# Mutating a minibinder against a Fusobacterium MORN repeat protein

Target, a MORN repeat protein from Fusobacterium: MQTFENGKQNRPFEVHYLDGKLQIKGNYKDDKKDGIWEYYREDGILEGKVTYKNDEANGKYEAYFENGKTLYSDGTYINGKKNGIEKEYYMSGKVQSVTTYKNDVPEETIMYYPSGKVYMKRNYNKTYEITYYYEICCF

Starting binder: DVEKLAEDLLTAFFFRMKRELFERAYRMYKSGEINDEELNEAYEIISDALREARQKVFAEFRAEVARRAAQ

Structure prediction before any mutation:
Amino acid sequence: MQTFENGKQNRPFEVHYLDGKLQIKGNYKDDKKDGIWEYYREDGILEGKVTYKNDEANGKYEAYFENGKTLYSDGTYINGKKNGIEKEYYMSGKVQSVTTYKNDVPEETIMYYPSGKVYMKRNYNKTYEITYYYEICCF
Amino acid sequence: DVEKLAEDLLTAFFFRMKRELFERAYRMYKSGEINDEELNEAYEIISDALREARQKVFAEFRAEVARRAAQ
């Protein structure tokens, strides 16, 4: 006997490495990627997560350093393109940068020293990628 | 399908490249080989270069998909 959730088929999906360790885990809804998809390295460590809707990256994404627990980057996709705030991190877990995106195009970045002091602010309009808005030298 | 798989592999490639380069730069900083300013310069260069490279690769990928759909 076959059952359907709201008249649509939802199924889990997994890919495994040759040694049997998980490589990709996610779900399909009506044959399209839906929900959180997880990606693993061959050593079994979590590499990243991407949220999908209708086969497009849509929602949060997370990418991890070698230990699989500390983020090196997180942000948001809308219809397959980066939108909103992307954060990047040092291996210590402290924020290294905050970038605002619109449809995969960066608009602003603030970068920080490992101390948390501002290193640089950048506005990406037309010709400004080499101009720093507020230069705070050192500590 | 094959196009979705290819897109997944490209996405994973860029995540791995960025991770590896960030990790190397940070380890050089912790070892004292570079200072905190040089670390930030490395992060800036790596991020800019990979963002530009990713845009070019995905633009070419999407153009190829479009060409096949228009046959």

All structures and effects on binding described here were computed predictions, not measurements.

## Design 1: Y43M

The binder mutation Y43M left predicted binding about level with the starting design, which remained the incumbent. In helix 2, methionine lay against the target's Tyr90 and Gln96 just as tyrosine had, suggesting that a flexible nonpolar chain could cover this surface too.

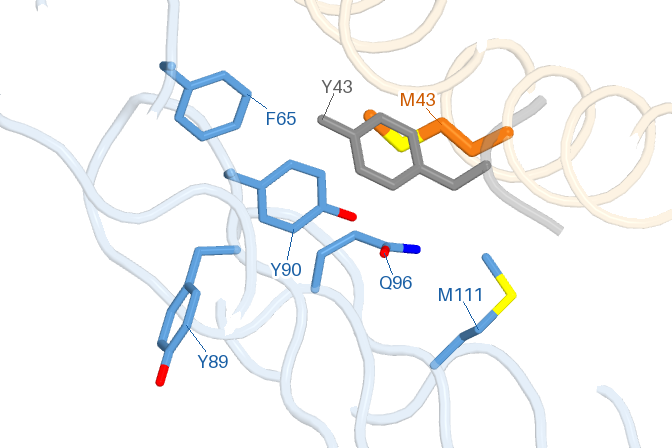
Y43M near the target's Tyr90 and Gln96, with the old side chain gray, the new one orange and target residues blue. Throughout, dashed lines are the polar contacts of just the one model drawn; only those that persist from model to model count as bonds in the text.

## Design 2: Y26E and Y43F

Together, Y26E and Y43F came out behind in the prediction. The binder's Glu26, in helix 1, kept tyrosine's contacts with target Tyr90 and Met91 and added a hydrogen bond to the Met91 backbone. Binder Phe43 still met target Tyr90 and Gln96. A charge may have suited this largely nonpolar patch poorly, but either mutation could have been responsible.

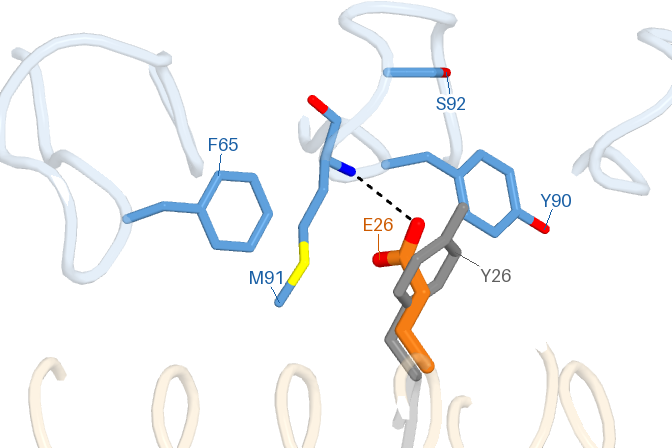
Y26E beside the target's Tyr90 and Met91.

## Design 3: L39S and E44V

Combining L39S and E44V sharply lowered computed binding, and no reliable pose emerged. In binder helix 2, Leu39 had rested on target Tyr90, while Glu44 had touched target Met111 and Met120 and hydrogen-bonded to Tyr132. Both replacements were shorter and reversed the polarity, so their effects could not be separated.

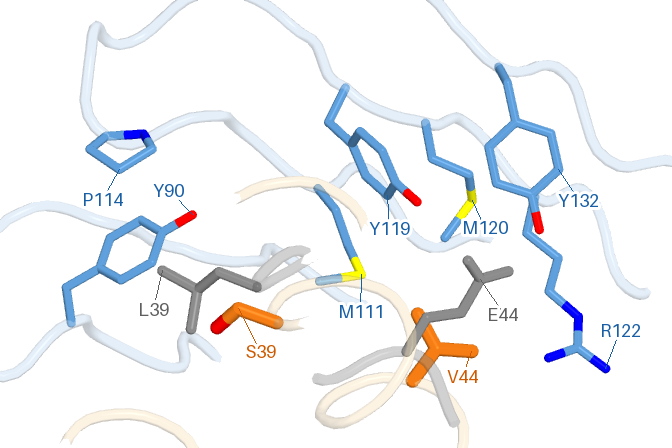
L39S and E44V near the target's Tyr90, Met111, Met120 and Tyr132.

## Design 4: Y26D

Y26D was predicted to impair binding severely. Aspartate touched target Met91 and hydrogen-bonded to its backbone, but lost tyrosine's contact with target Tyr90. As with glutamate, a polar bond was probably a poor substitute for a broad aromatic face.

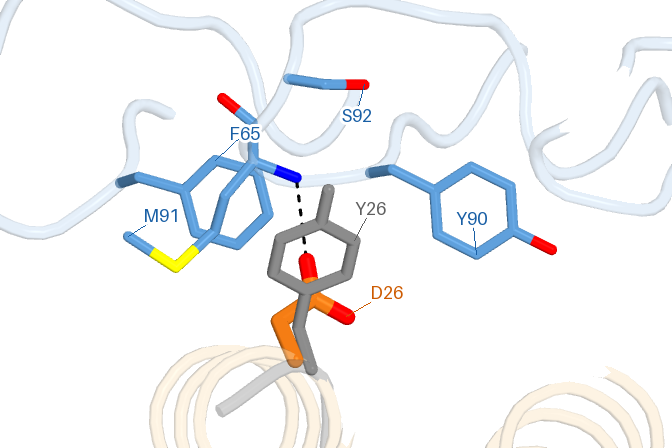
Y26D beside the target's Tyr90 and Met91.

## Design 5: D36H

With D36H, the design fell far behind in the prediction. The binder's Asp36, in helix 2, had nestled against Tyr113 and Pro114 in a target loop. Histidine may have been too bulky, although its placement was too uncertain to tell.

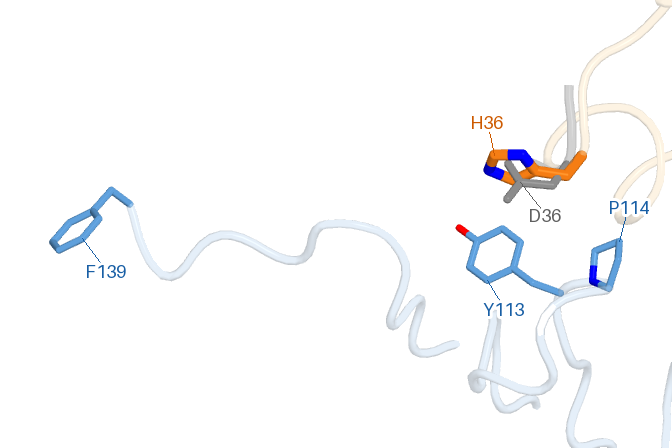
D36H near the target's Tyr113 and Pro114.

## Design 6: R19F

Computed binding dropped steeply with R19F, leaving no trustworthy pose. In binder helix 1, Arg19 had lain along target Phe65 and Tyr72, close to the like charge of target Arg41. Removing that apparent repulsion did not help, perhaps because a rigid ring could not follow arginine's flexible path.

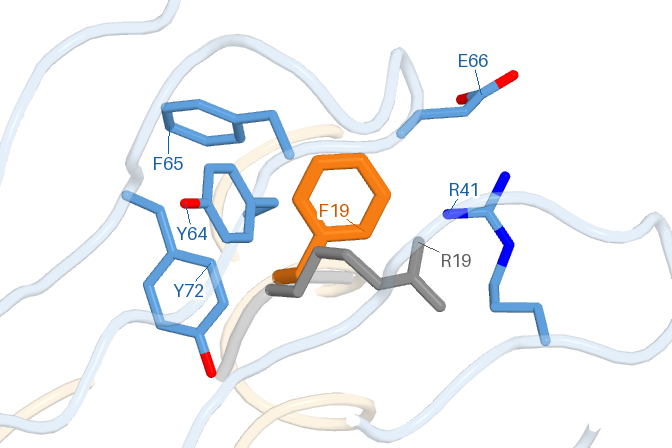
R19F, laid onto the earlier design's pose, near the target's Arg41, Phe65 and Tyr72.

## Design 7: F22N and R54V

F22N with R54V made little difference to predicted binding. The binder's Phe22, in helix 1, had pressed against target Tyr72 and Glu88, whereas asparagine hydrogen-bonded to Tyr72. In helix 2, binder Arg54 had only grazed target Tyr77, and valine made no lasting contact. Neither original side chain appeared essential.

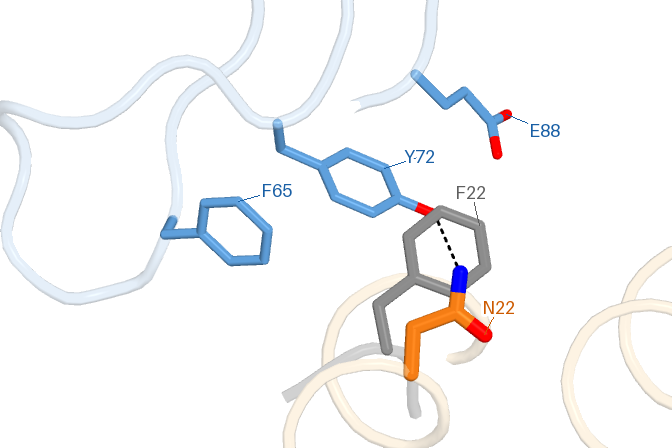
F22N near the target's Tyr72 and Glu88.

## Design 8: S47N

S47N came out roughly even in the prediction. Serine in binder helix 2 had only brushed target Glu88, and asparagine found no stable partner, so little seemed to be at stake.

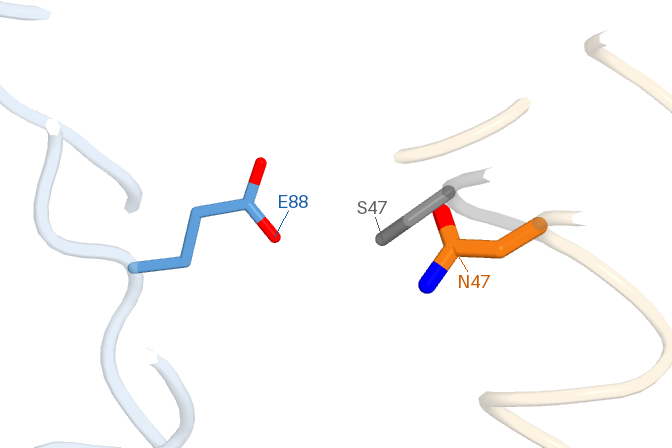
S47N near the target's Glu88.

## Design 9: N40Y

N40Y sent computed binding far down. The binder's Asn40, in helix 2, had hydrogen-bonded to target Tyr90 and touched Tyr113 and Tyr119. Tyrosine touched all three plus Pro114, but lacked the hydrogen bond. Binder Glu44 also lost its bond to target Tyr132, and binder Arg27 its salt bridge to target Glu66. The large ring probably disturbed the surrounding fit.

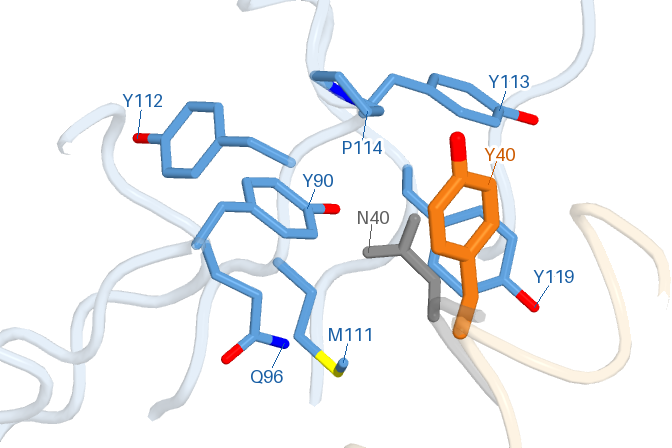
N40Y among the target's Tyr90, Tyr113, Pro114 and Tyr119.

## Design 10: E23D

A large predicted loss of binding followed E23D. From binder helix 1, glutamate had reached target Phe65, Glu66 and Met91 and hydrogen-bonded to the Glu66 backbone. Aspartate retained only the Met91 contact while staying near Glu66's negative charge. The shorter acid plausibly kept the repulsion without the contacts that offset it.

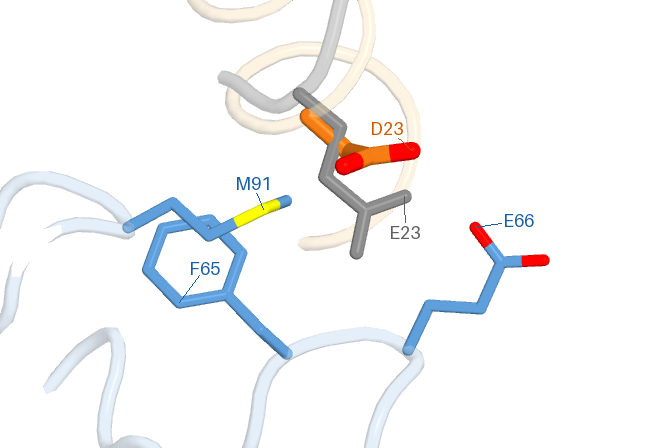
E23D near the target's Phe65, Glu66 and Met91.

## Design 11: L39F

L39F was predicted to weaken binding greatly, and the complex could not be modelled with confidence. Phenylalanine preserved the nonpolar character of the leucine that had rested on target Tyr90, so size or shape was the likelier problem.

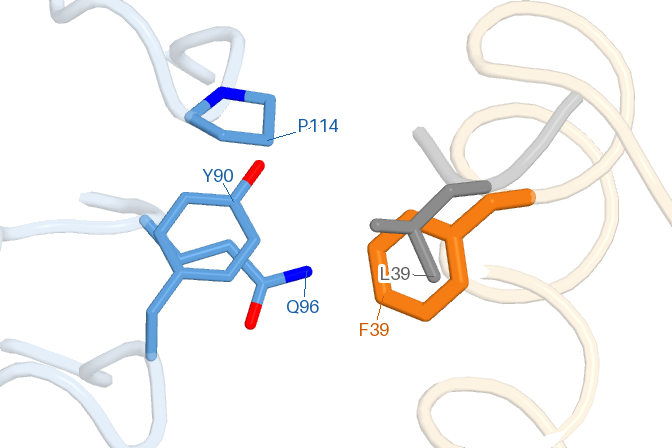
L39F near the target's Tyr90 and Pro114.

## Design 12: A12R

A12R came out ahead in the prediction and became the incumbent. Alanine in binder helix 1 had scarcely reached target Glu47. Arginine formed a salt bridge with it, lay against target Gln23 and Tyr39, and hydrogen-bonded to Tyr17, Gln23 and the Tyr40 backbone. Its length and positive charge apparently put an unused polar patch to work. Binder Asn40 and Tyr43 also gained hydrogen bonds, to the backbones of target Tyr112 and Tyr89, respectively.

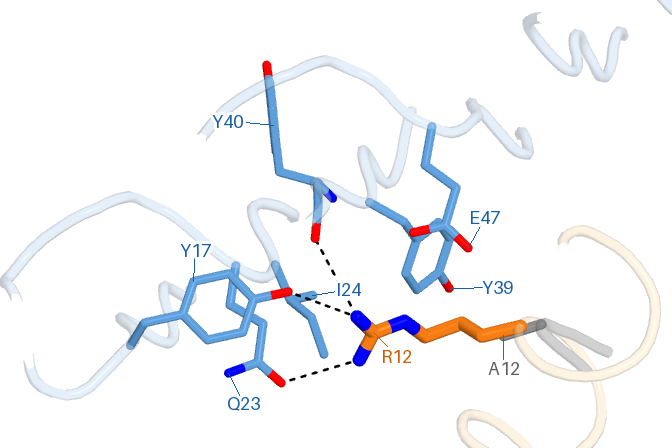
A12R among the target's Tyr17, Gln23, Tyr39, Tyr40 and Glu47.

## Design 13: N40Y and E41Q

Added to the new incumbent, N40Y and E41Q were predicted to impair binding heavily. Binder Asn40 had hydrogen-bonded to target Tyr90, Gln96 and the Tyr112 backbone, whereas tyrosine merely touched Tyr119. The neighboring binder Glu41 had only skimmed Tyr119, and glutamine made no persistent contact. Given its earlier showing alone, N40Y was the likelier cause.

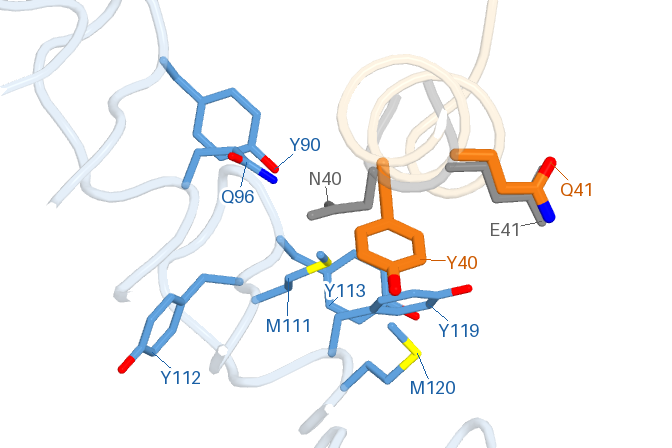
N40Y and E41Q near the target's Tyr90, Gln96, Tyr112 and Tyr119.

## Design 14: Y43F

Computed binding went down with Y43F alone. Phenylalanine still met target Tyr90 and Gln96, but the hydrogen bond to the Tyr89 backbone disappeared, as did several contacts of binder Asn40. The hydroxyl may have helped in this incumbent. It was not a general requirement, since methionine had been tolerated before that bond appeared.

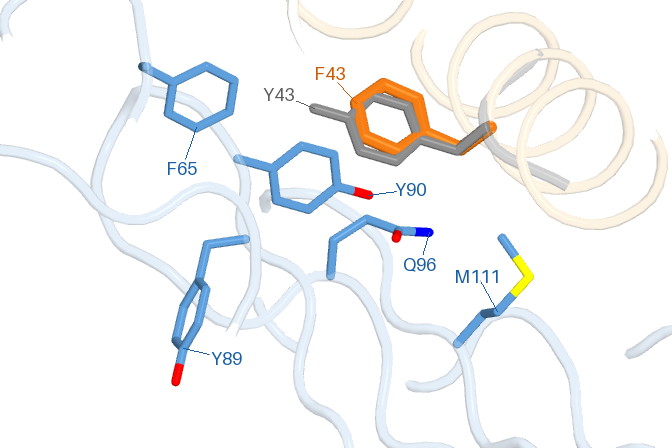
Y43F near the target's Tyr89, Tyr90 and Gln96.

## Design 15: F22K and N40V

F22K with N40V was predicted to improve binding, and this design became the incumbent. Binder Lys22 traded phenylalanine's packing for a salt bridge to target Glu88 and a hydrogen bond to Gln96. Binder Val40 gave up asparagine's hydrogen bonds and sat against target Tyr113 and Tyr119. Meanwhile, binder Lys4 and Asp8 lost their salt bridges to the target. Charge pairing and compact packing were both plausible benefits, but neither mutation was tested alone.

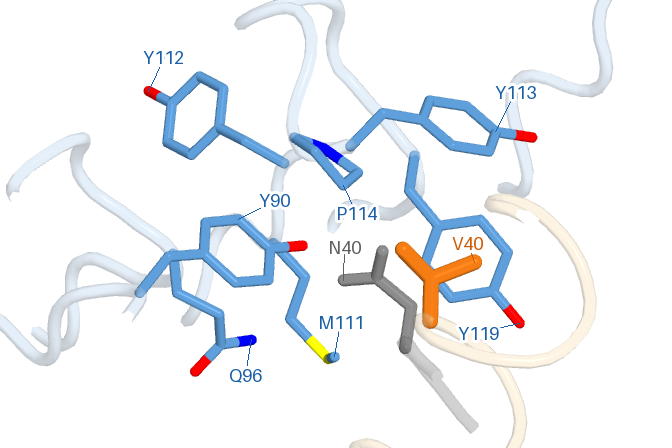
N40V near the target's Tyr113 and Tyr119.

## Design 16: E60F

With E60F, computed binding hardly moved. Neither side chain at this position in binder helix 2 held any contact with the target, which probably explained why so large a chemical change mattered so little.

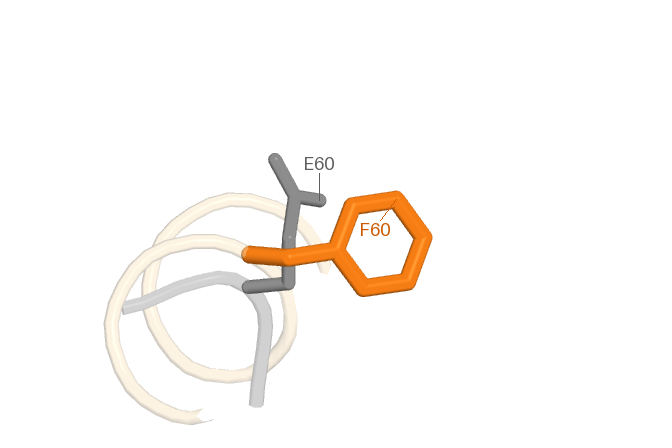
E60F, with no target residue close enough to be drawn.

## Design 17: E23S

E23S finished about level with the incumbent in the prediction. Serine gave up glutamate's packing and backbone hydrogen bond, only brushing target Phe65 and Glu66. Glu66's salt bridge switched from binder Arg27 to Arg19. Unlike aspartate in the earlier background, serine removed the charge along with the contacts, which may have balanced the loss.

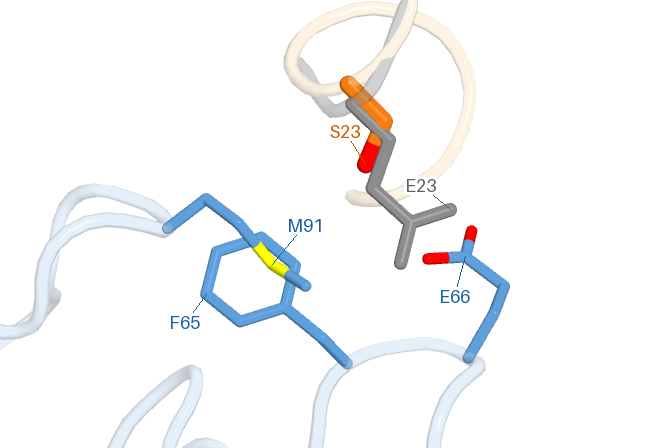
E23S near the target's Phe65, Glu66 and Met91.

## The resulting binder

Design 15, carrying A12R, F22K and N40V, was the best overall. It came out far ahead of the starting design in the prediction, with a confidently modelled interface.

Final binder: DVEKLAEDLLTRFFFRMKRELKERAYRMYKSGEINDEELVEAYEIISDALREARQKVFAEFRAEVARRAAQ

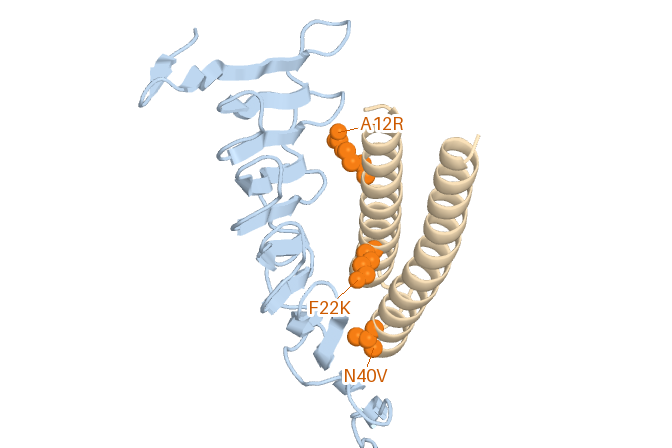
The whole final complex, with the target pale blue, the binder pale orange and the side chains that differ from the start as orange spheres.

## What this target wants from a binder

Along binder helix 1, the predictions favored long, positive side chains facing the target's acids. Arg12, Arg16 and Arg19 paired with target Glu47, Lys18 and Lys22 with Glu88, and Arg27 with Glu66. Of these, only Arg12 was shown to help on its own. Binder Phe15 and Tyr26 supplied aromatic packing, the latter against target Tyr90 and Met91.

Along helix 2, the predictions favored a close fit to the target's tyrosines: Asp36 against Tyr113, Leu39 and Tyr43 against Tyr90, and a compact valine or asparagine at position 40 against Tyr119. Binder Glu44 and Asp48 complemented target Arg122.

The predictions argued against larger rings at binder positions 19, 36, 39 and 40, acids at 26, aspartate at 23, phenylalanine at 43, and shortening 39 and 44 together. Positions 47, 54 and 60, with little or no target contact, tolerated the changes tried but offered no predicted gain.